# A nanobody against a FeoA family protein

The starting design is a 123-residue nanobody that sits across two neighboring surfaces of its target, a FeoA family protein from Halanaerobium.

Target: MRENIIPLGLLPSGQKAKIVDNQSYGRGLLRRLEDLGLNIGTEIEVIAAGNPGPFLLAIQNQQVALGQNLAAKIMVKNKIY

Starting nanobody: QVQLVETGGGLVQAGGSLRLSCAASGSTSSIGLYGWFRQAPGKEREFVATITWGSGSTYYADSVKGRFTISRDNGKNMVYLQMHSLKPEDTAIYYCAAWRYIPRLEAYVLSYWGQGTQVTVSS

A model of the two together, with the target as the first chain:
Amino acid sequence: MRENIIPLGLLPSGQKAKIVDNQSYGRGLLRRLEDLGLNIGTEIEVIAAGNPGPFLLAIQNQQVALGQNLAAKIMVKNKIY
Amino acid sequence: QVQLVETGGGLVQAGGSLRLSCAASGSTSSIGLYGWFRQAPGKEREFVATITWGSGSTYYADSVKGRFTISRDNGKNMVYLQMHSLKPEDTAIYYCAAWRYIPRLEAYVLSYWGQGTQVTVSS
């Protein structure tokens, strides 16, 4: 089975995914991800896929919402058959 | 610090309506997103609805879409949940939640919960 690597902002509600590395991440974005607990390898679940509203995630015991710009920059993988 | 206080819960017959209110007080200028969650006995707390404070954009869980409406009154720091066509499975403690907006992170972090208000829908 092949795992798709796509922007986080394209995931539907209820989807689980894992944050992956991306060459286009700059040092500023990596720091913001780290401060949000969205480190590379972190598993997340999409709670609400707002558009244009915020993109709501669950990360362990924390709930974080991202704006569309940030959600579009974060790359994730999920399992697709 | 921010305090959230929910009101408007109660007992209602199936098919009925209720309006929940959430009053936010304290240092609310940093809040960018409000929402409602609910928790039925023996179940995990589940998402119901959110509203972006600035734009008023809303998002709903599929189970309530078309029946519930979230709204806000910026001047009063109030958030509302208008519930129509209530079902027994809507019975739960309803919690108001607030996310602080962190400009450097371009993200909202859930930072405050209310104490909850009970909604009971009888068959």

Residues are numbered sequentially along each chain, not by an antibody scheme. All structures here are predicted, and every effect on binding is a judgment drawn from those models rather than a measurement.

On the helical side, the binder's CDR3 residues R104 to A107 meet the target's R32, D35 and L36. The loop then runs along a target strand, where its Y108 and L110 pair backbone to backbone with A65 and Q63. The binder's L33, W99 and Y59, with framework residues F37 and F47, cover more of the strand surface, including the target's I47 to G50, P54, L56 and Q63.

Each trial is made on, and compared with, the best design so far, which I call the template.

## CDR3 along the helix and strand

Trial 1 changes L to F at position 105, Y to Q at 108 and L to Y at 110. In the template, L105 rests on the target's R32, D35 and L36, while Y108 and L110 make the strand pairing. The combination weakens predicted binding sharply. No reliable pose emerges, and with both parts of the CDR3 contact altered, I cannot single out a cause.

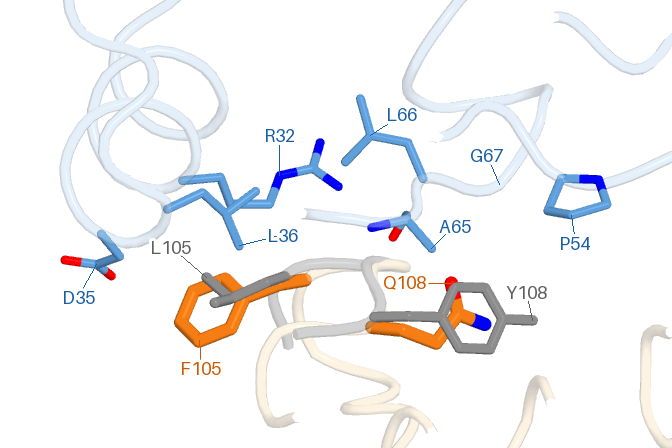
Y to Q at 108 and L to F at 105 near the target's R32, D35, L36, P54 and A65, with old side chains gray, new ones orange and target residues blue. Only one of the repeated predictions is pictured each time, with dashes for its possible hydrogen bonds; the text goes by what most predictions agree on, which may be fewer bonds.

Trial 2 changes only L to Y at position 105, the leucine lying against the target's R32, D35 and L36. The way I see it, this is a predicted loss for binding. The placement becomes uncertain, but my inference is that a leucine fits against L36 and the aliphatic stems of the charged residues better than a long, rigid ring does.

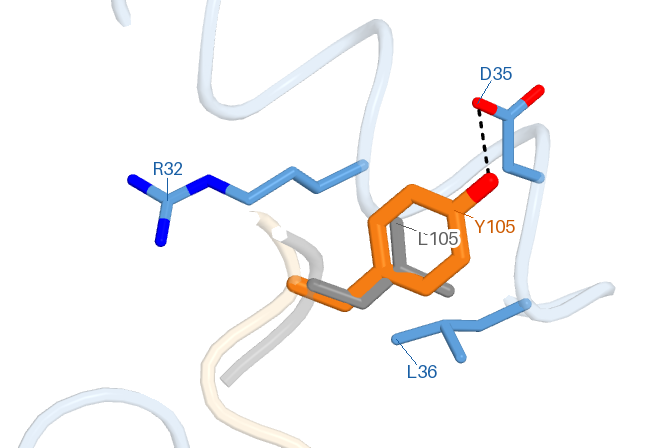
L to Y at 105 beside the target's R32, D35 and L36.

Trial 3 changes Y to N at position 108 and V to T at 109. Y108 covers the target's P54 and A65, and V109 just grazes L36 and Q63. For this mutant, predicted binding is diminished. There is no trustworthy pose to inspect. Both changes make the segment more polar, but their effects cannot be separated.

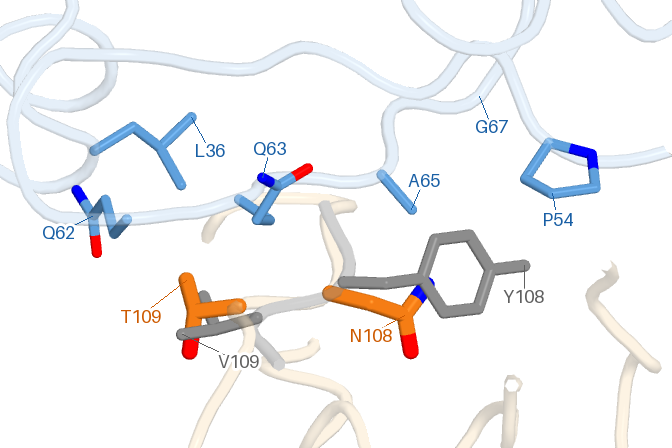
Y to N at 108 and V to T at 109, with the target's L36, P54, Q63 and A65.

Trial 4 changes R to Q at position 104, Y to E at 108 and L to Y at 110. R104 forms a salt bridge with the target's D35, and the other two hold the strand at A65 and Q63. The variant is predicted to bind much less strongly. Its pose is unresolved. Glutamine cannot supply the charge that complements D35, though that is only one candidate explanation.

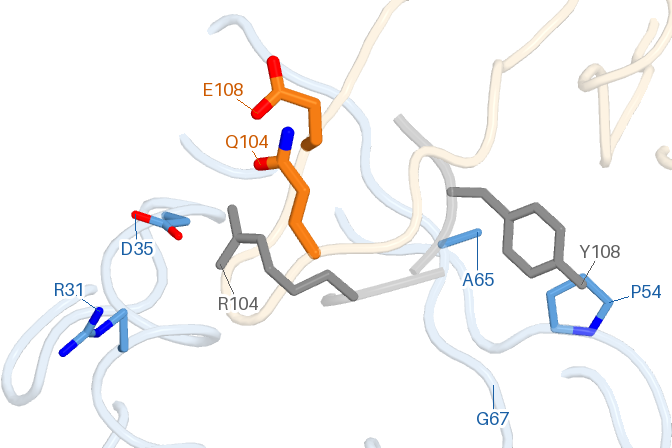
Y to E at 108 and R to Q at 104, overlaid on the template's pose near the target's D35, P54 and A65.

## CDR1 and the target's P54

Trial 5 changes L to G at position 33, where the binder's leucine lies against the target's P54. The change greatly weakens predicted binding, and the model no longer settles on a pose. Glycine removes a nonpolar side chain and loosens the backbone, and either could matter.

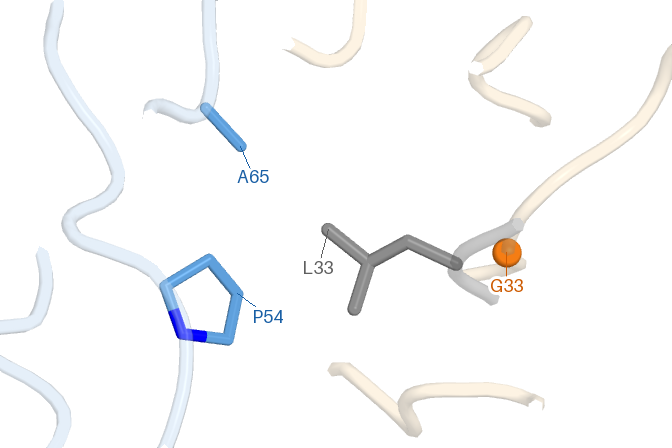
L to G at 33 beside the target's P54 and A65.

Trial 6 changes the same P54-contacting leucine, this time L to F at position 33. I read this as a large loss in modelled binding, again with no dependable pose. Since both removing and enlarging the side chain are costly, I infer that the site needs a particular size and shape, and that hydrophobicity alone is insufficient.

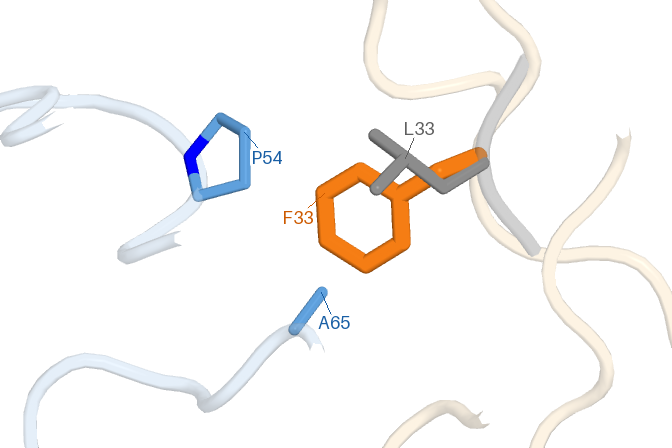
L to F at 33 beside the target's P54 and A65.

## Across the three loops

Trial 7 changes L to V at position 33, Y to H at 59 and L to M at 105. The leucines touch the target's P54 and helix, respectively, while Y59 lies over A48, A49 and G50 and hydrogen-bonds to S13. Predicted binding is greatly diminished, and no clear pose remains. These substitutions look conservative, but they disturb three separate contact patches at once.

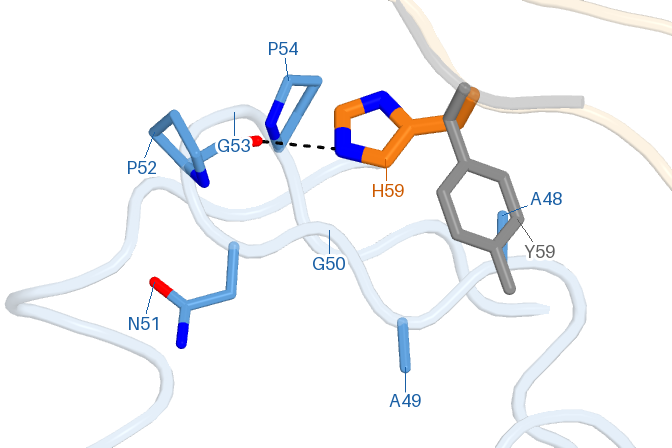
Y to H at 59, with the target's stretch from A48 to P54.

Trial 8 changes Y to F at position 108 and L to E at 110, the residues paired with the target's A65 and Q63. The variant is expected to bind about as strongly as the template, which stays in place. F108 keeps the backbone bond and the packing on P54 and A65, so the hydroxyl seems dispensable. E110 makes no consistent contact. New packing may compensate, with the binder's T52 on P54, W99 on Q63 and V109 on V64.

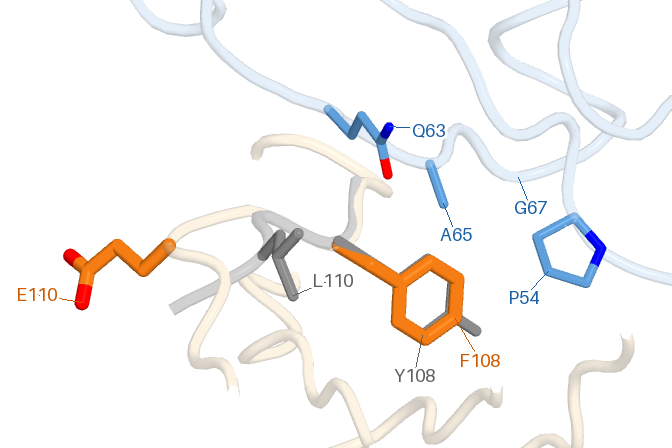
Y to F at 108 and L to E at 110, with the target's P54, Q63 and A65.

Trial 9 changes L to Y at position 33, E to P at 106 and L to M at 110. The old residues touch the target's P54, form a salt bridge with R32 and pair with Q63, in that order. The set weakens computed binding severely and leaves the pose in doubt. A ring at 33 is already suspect from trial 6, and proline could also distort CDR3.

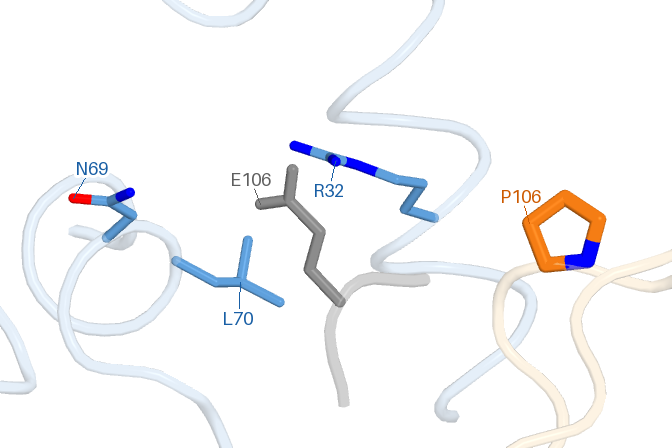
E to P at 106, overlaid on the template's pose near the target's R32, N69 and L70.

Trial 10 changes T to H at position 52, W to H at 99 and R to Y at 104. T52 brushes the target's P54, W99 rests on L56, and R104 pairs with D35. To my eye this is a predicted loss. H52 finds no stable contact, H99 only skims L56 and A65, and Y104 replaces the salt bridge with a hydrogen bond to D35. The binder's Y59 also loses its bond to S13. Thinner nonpolar packing and the missing charge pair could both contribute.

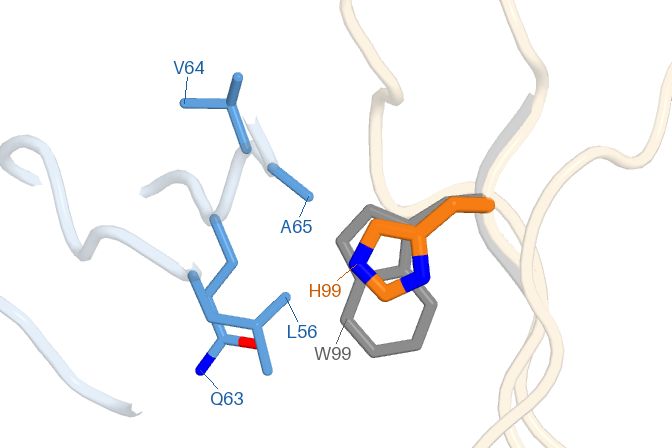
W to H at 99, with the target's L56, Q63, V64 and A65.

## CDR2 position 59 and the other loops

Trial 11 changes L to F at position 33, Y to Q at 59 and L to F at 105. The original side chains cover the target's P54, the A48 to G50 stretch and the helix. For this mutant, modelled binding is much diminished, with no convincing pose. F33 is very costly alone, so this says little about the other two changes.

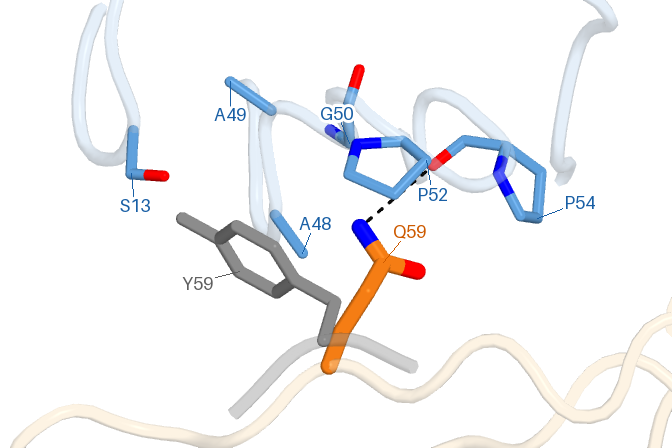
Y to Q at 59, with the target's S13, A48 to G50, P52 and P54.

Trial 12 changes L to T at position 33, Y to R at 59 and E to D at 106. Their template partners are the target's P54 for L33, S13 and A48 to G50 for Y59, and R32 for E106. The variant is predicted to bind far less strongly. The pose is undetermined, but I suspect the more polar residues at 33 and 59 suit those largely nonpolar patches poorly.

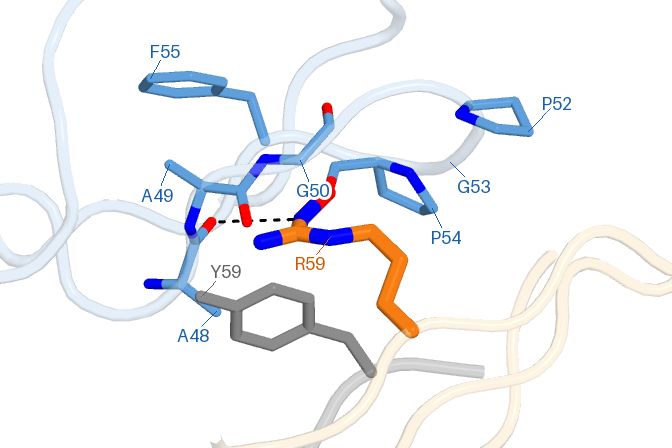
Y to R at 59, with the target's A48 to G50 and P52 to F55.

Trial 13 changes Y to R at position 59, L to F at 105 and Y to H at 108, residues that lie on the target's A48 to G50, the helix, and P54 and A65. The combination weakens predicted binding and yields no secure pose. A ring at 105 recalls trial 2, although nothing here isolates it. The template is still the starting design.

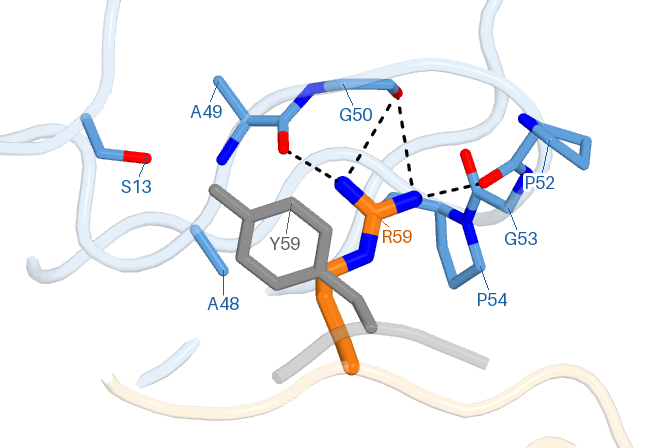
Y to R at 59, with the target's S13, A48 to G50, P52 and P54.

## CDR3 positions 106 to 109

Trial 14 changes E to R at position 106 and V to I at 109. E106 has the salt bridge to the target's R32, and V109 only lightly touches L36 and Q63. The way I see it, the pair is a predicted gain, and it becomes the template.

I109 now packs against L36. The binder's L105 adds a backbone hydrogen bond to R32, and its Y59 adds a bond to the backbone of A49. R106 sits close to the like-charged R32, which by itself should be unfavorable. Better packing may outweigh that repulsion, but neither change is tested alone.

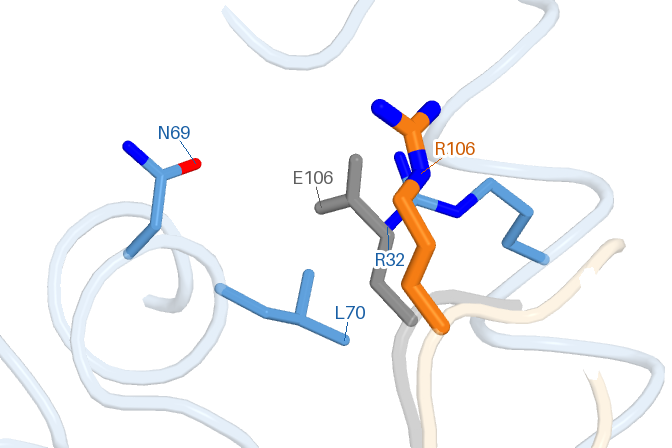
E to R at 106 near the target's R32, N69 and L70.

Trial 15 changes Y to S at position 108. In this template the tyrosine packs on the target's A65 and shares a backbone hydrogen bond with it. Predicted binding is greatly enhanced, and S108 is carried forward alongside R106 and I109.

The backbone bond survives, while the binder's L33 gains contact with A65 and its T50 with P54 and L56. I infer that removing the ring lets the neighbors settle closer. Q, N, E and H at 108 all appear in losing variants, but with other changes and on the earlier template, so those losses do not establish a need for tyrosine.

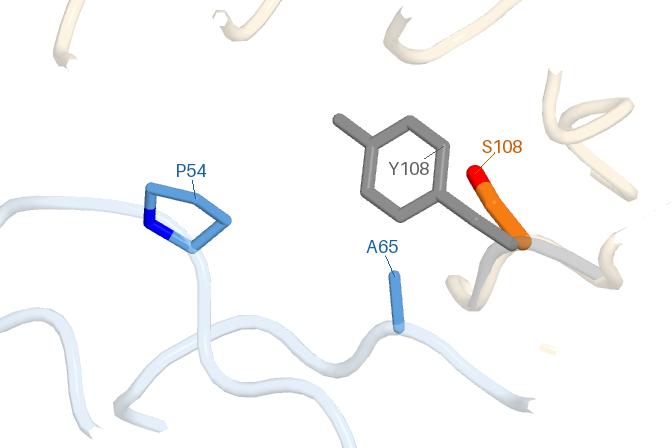
Y to S at 108 beside the target's P54 and A65.

## CDR2 and the base of CDR3

Trial 16 changes S to R at position 57, Y to L at 59 and W to Y at 99. S57 grazes the target's G53 and P54, Y59 covers A48 to G50 and bonds to S13, and W99 lies on L56 and A65. The variant is predicted to bind more strongly, and all three changes are kept.

R57 packs against the target's loop residue P52. L59 gives up the S13 bond but keeps A48 to G50 and reaches L56, while Y99 retains only A65. The binder's T50 loses its contacts with P54 and L56. Leucine may suit this nonpolar patch better than the polar replacements tried earlier, though the gain belongs to the three changes together.

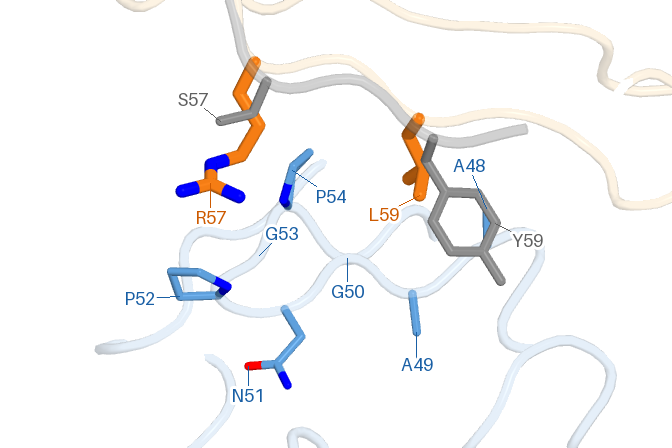
Y to L at 59 and S to R at 57, with the target's stretch from A48 to P54.

## What the target wants

The design from trial 16 is the best overall, with a confidently modelled interface and much better predicted binding than the start. It carries R57, L59, Y99, R106, S108 and I109.

Final nanobody: QVQLVETGGGLVQAGGSLRLSCAASGSTSSIGLYGWFRQAPGKEREFVATITWGSGRTLYADSVKGRFTISRDNGKNMVYLQMHSLKPEDTAIYYCAAYRYIPRLRASILSYWGQGTQVTVSS

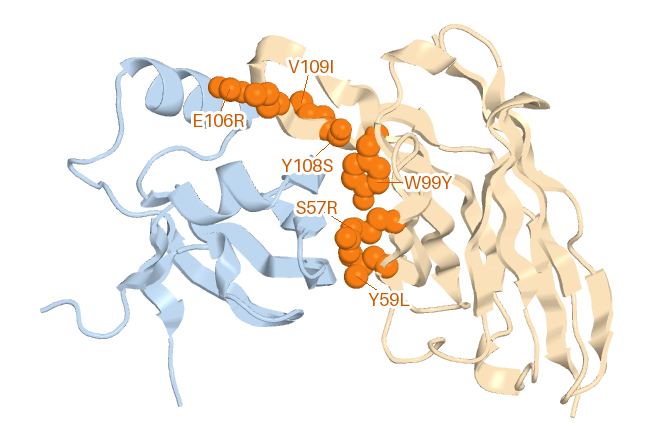
The final complex, with the target pale blue, the binder pale orange and the side chains that differ from the start as orange spheres.

On the target's helix, the predictions favor a binder with leucine at 105 and nonpolar residues, A107 and I109, against L36. R104 supplies a positive partner for D35, although it is never tested alone. A salt bridge from position 106 to R32 appears optional.

Along the strand, the favored design pairs its backbone with the target's A65 and Q63 through positions 108 and 110, and a small serine at 108 gives the clearest single gain. The binder's L33 and Y99 pack on A65, L59 covers A48 to G50 and L56, and R57 reaches P52. Framework residues F37 and F47 contribute nonpolar contact but are never varied.

The predictions argue most directly against glycine or phenylalanine at 33 and tyrosine at 105. More tentatively, since the evidence comes from combinations, they discourage polar or charged replacements at 59, histidine at 99 and losing the positive charge at 104.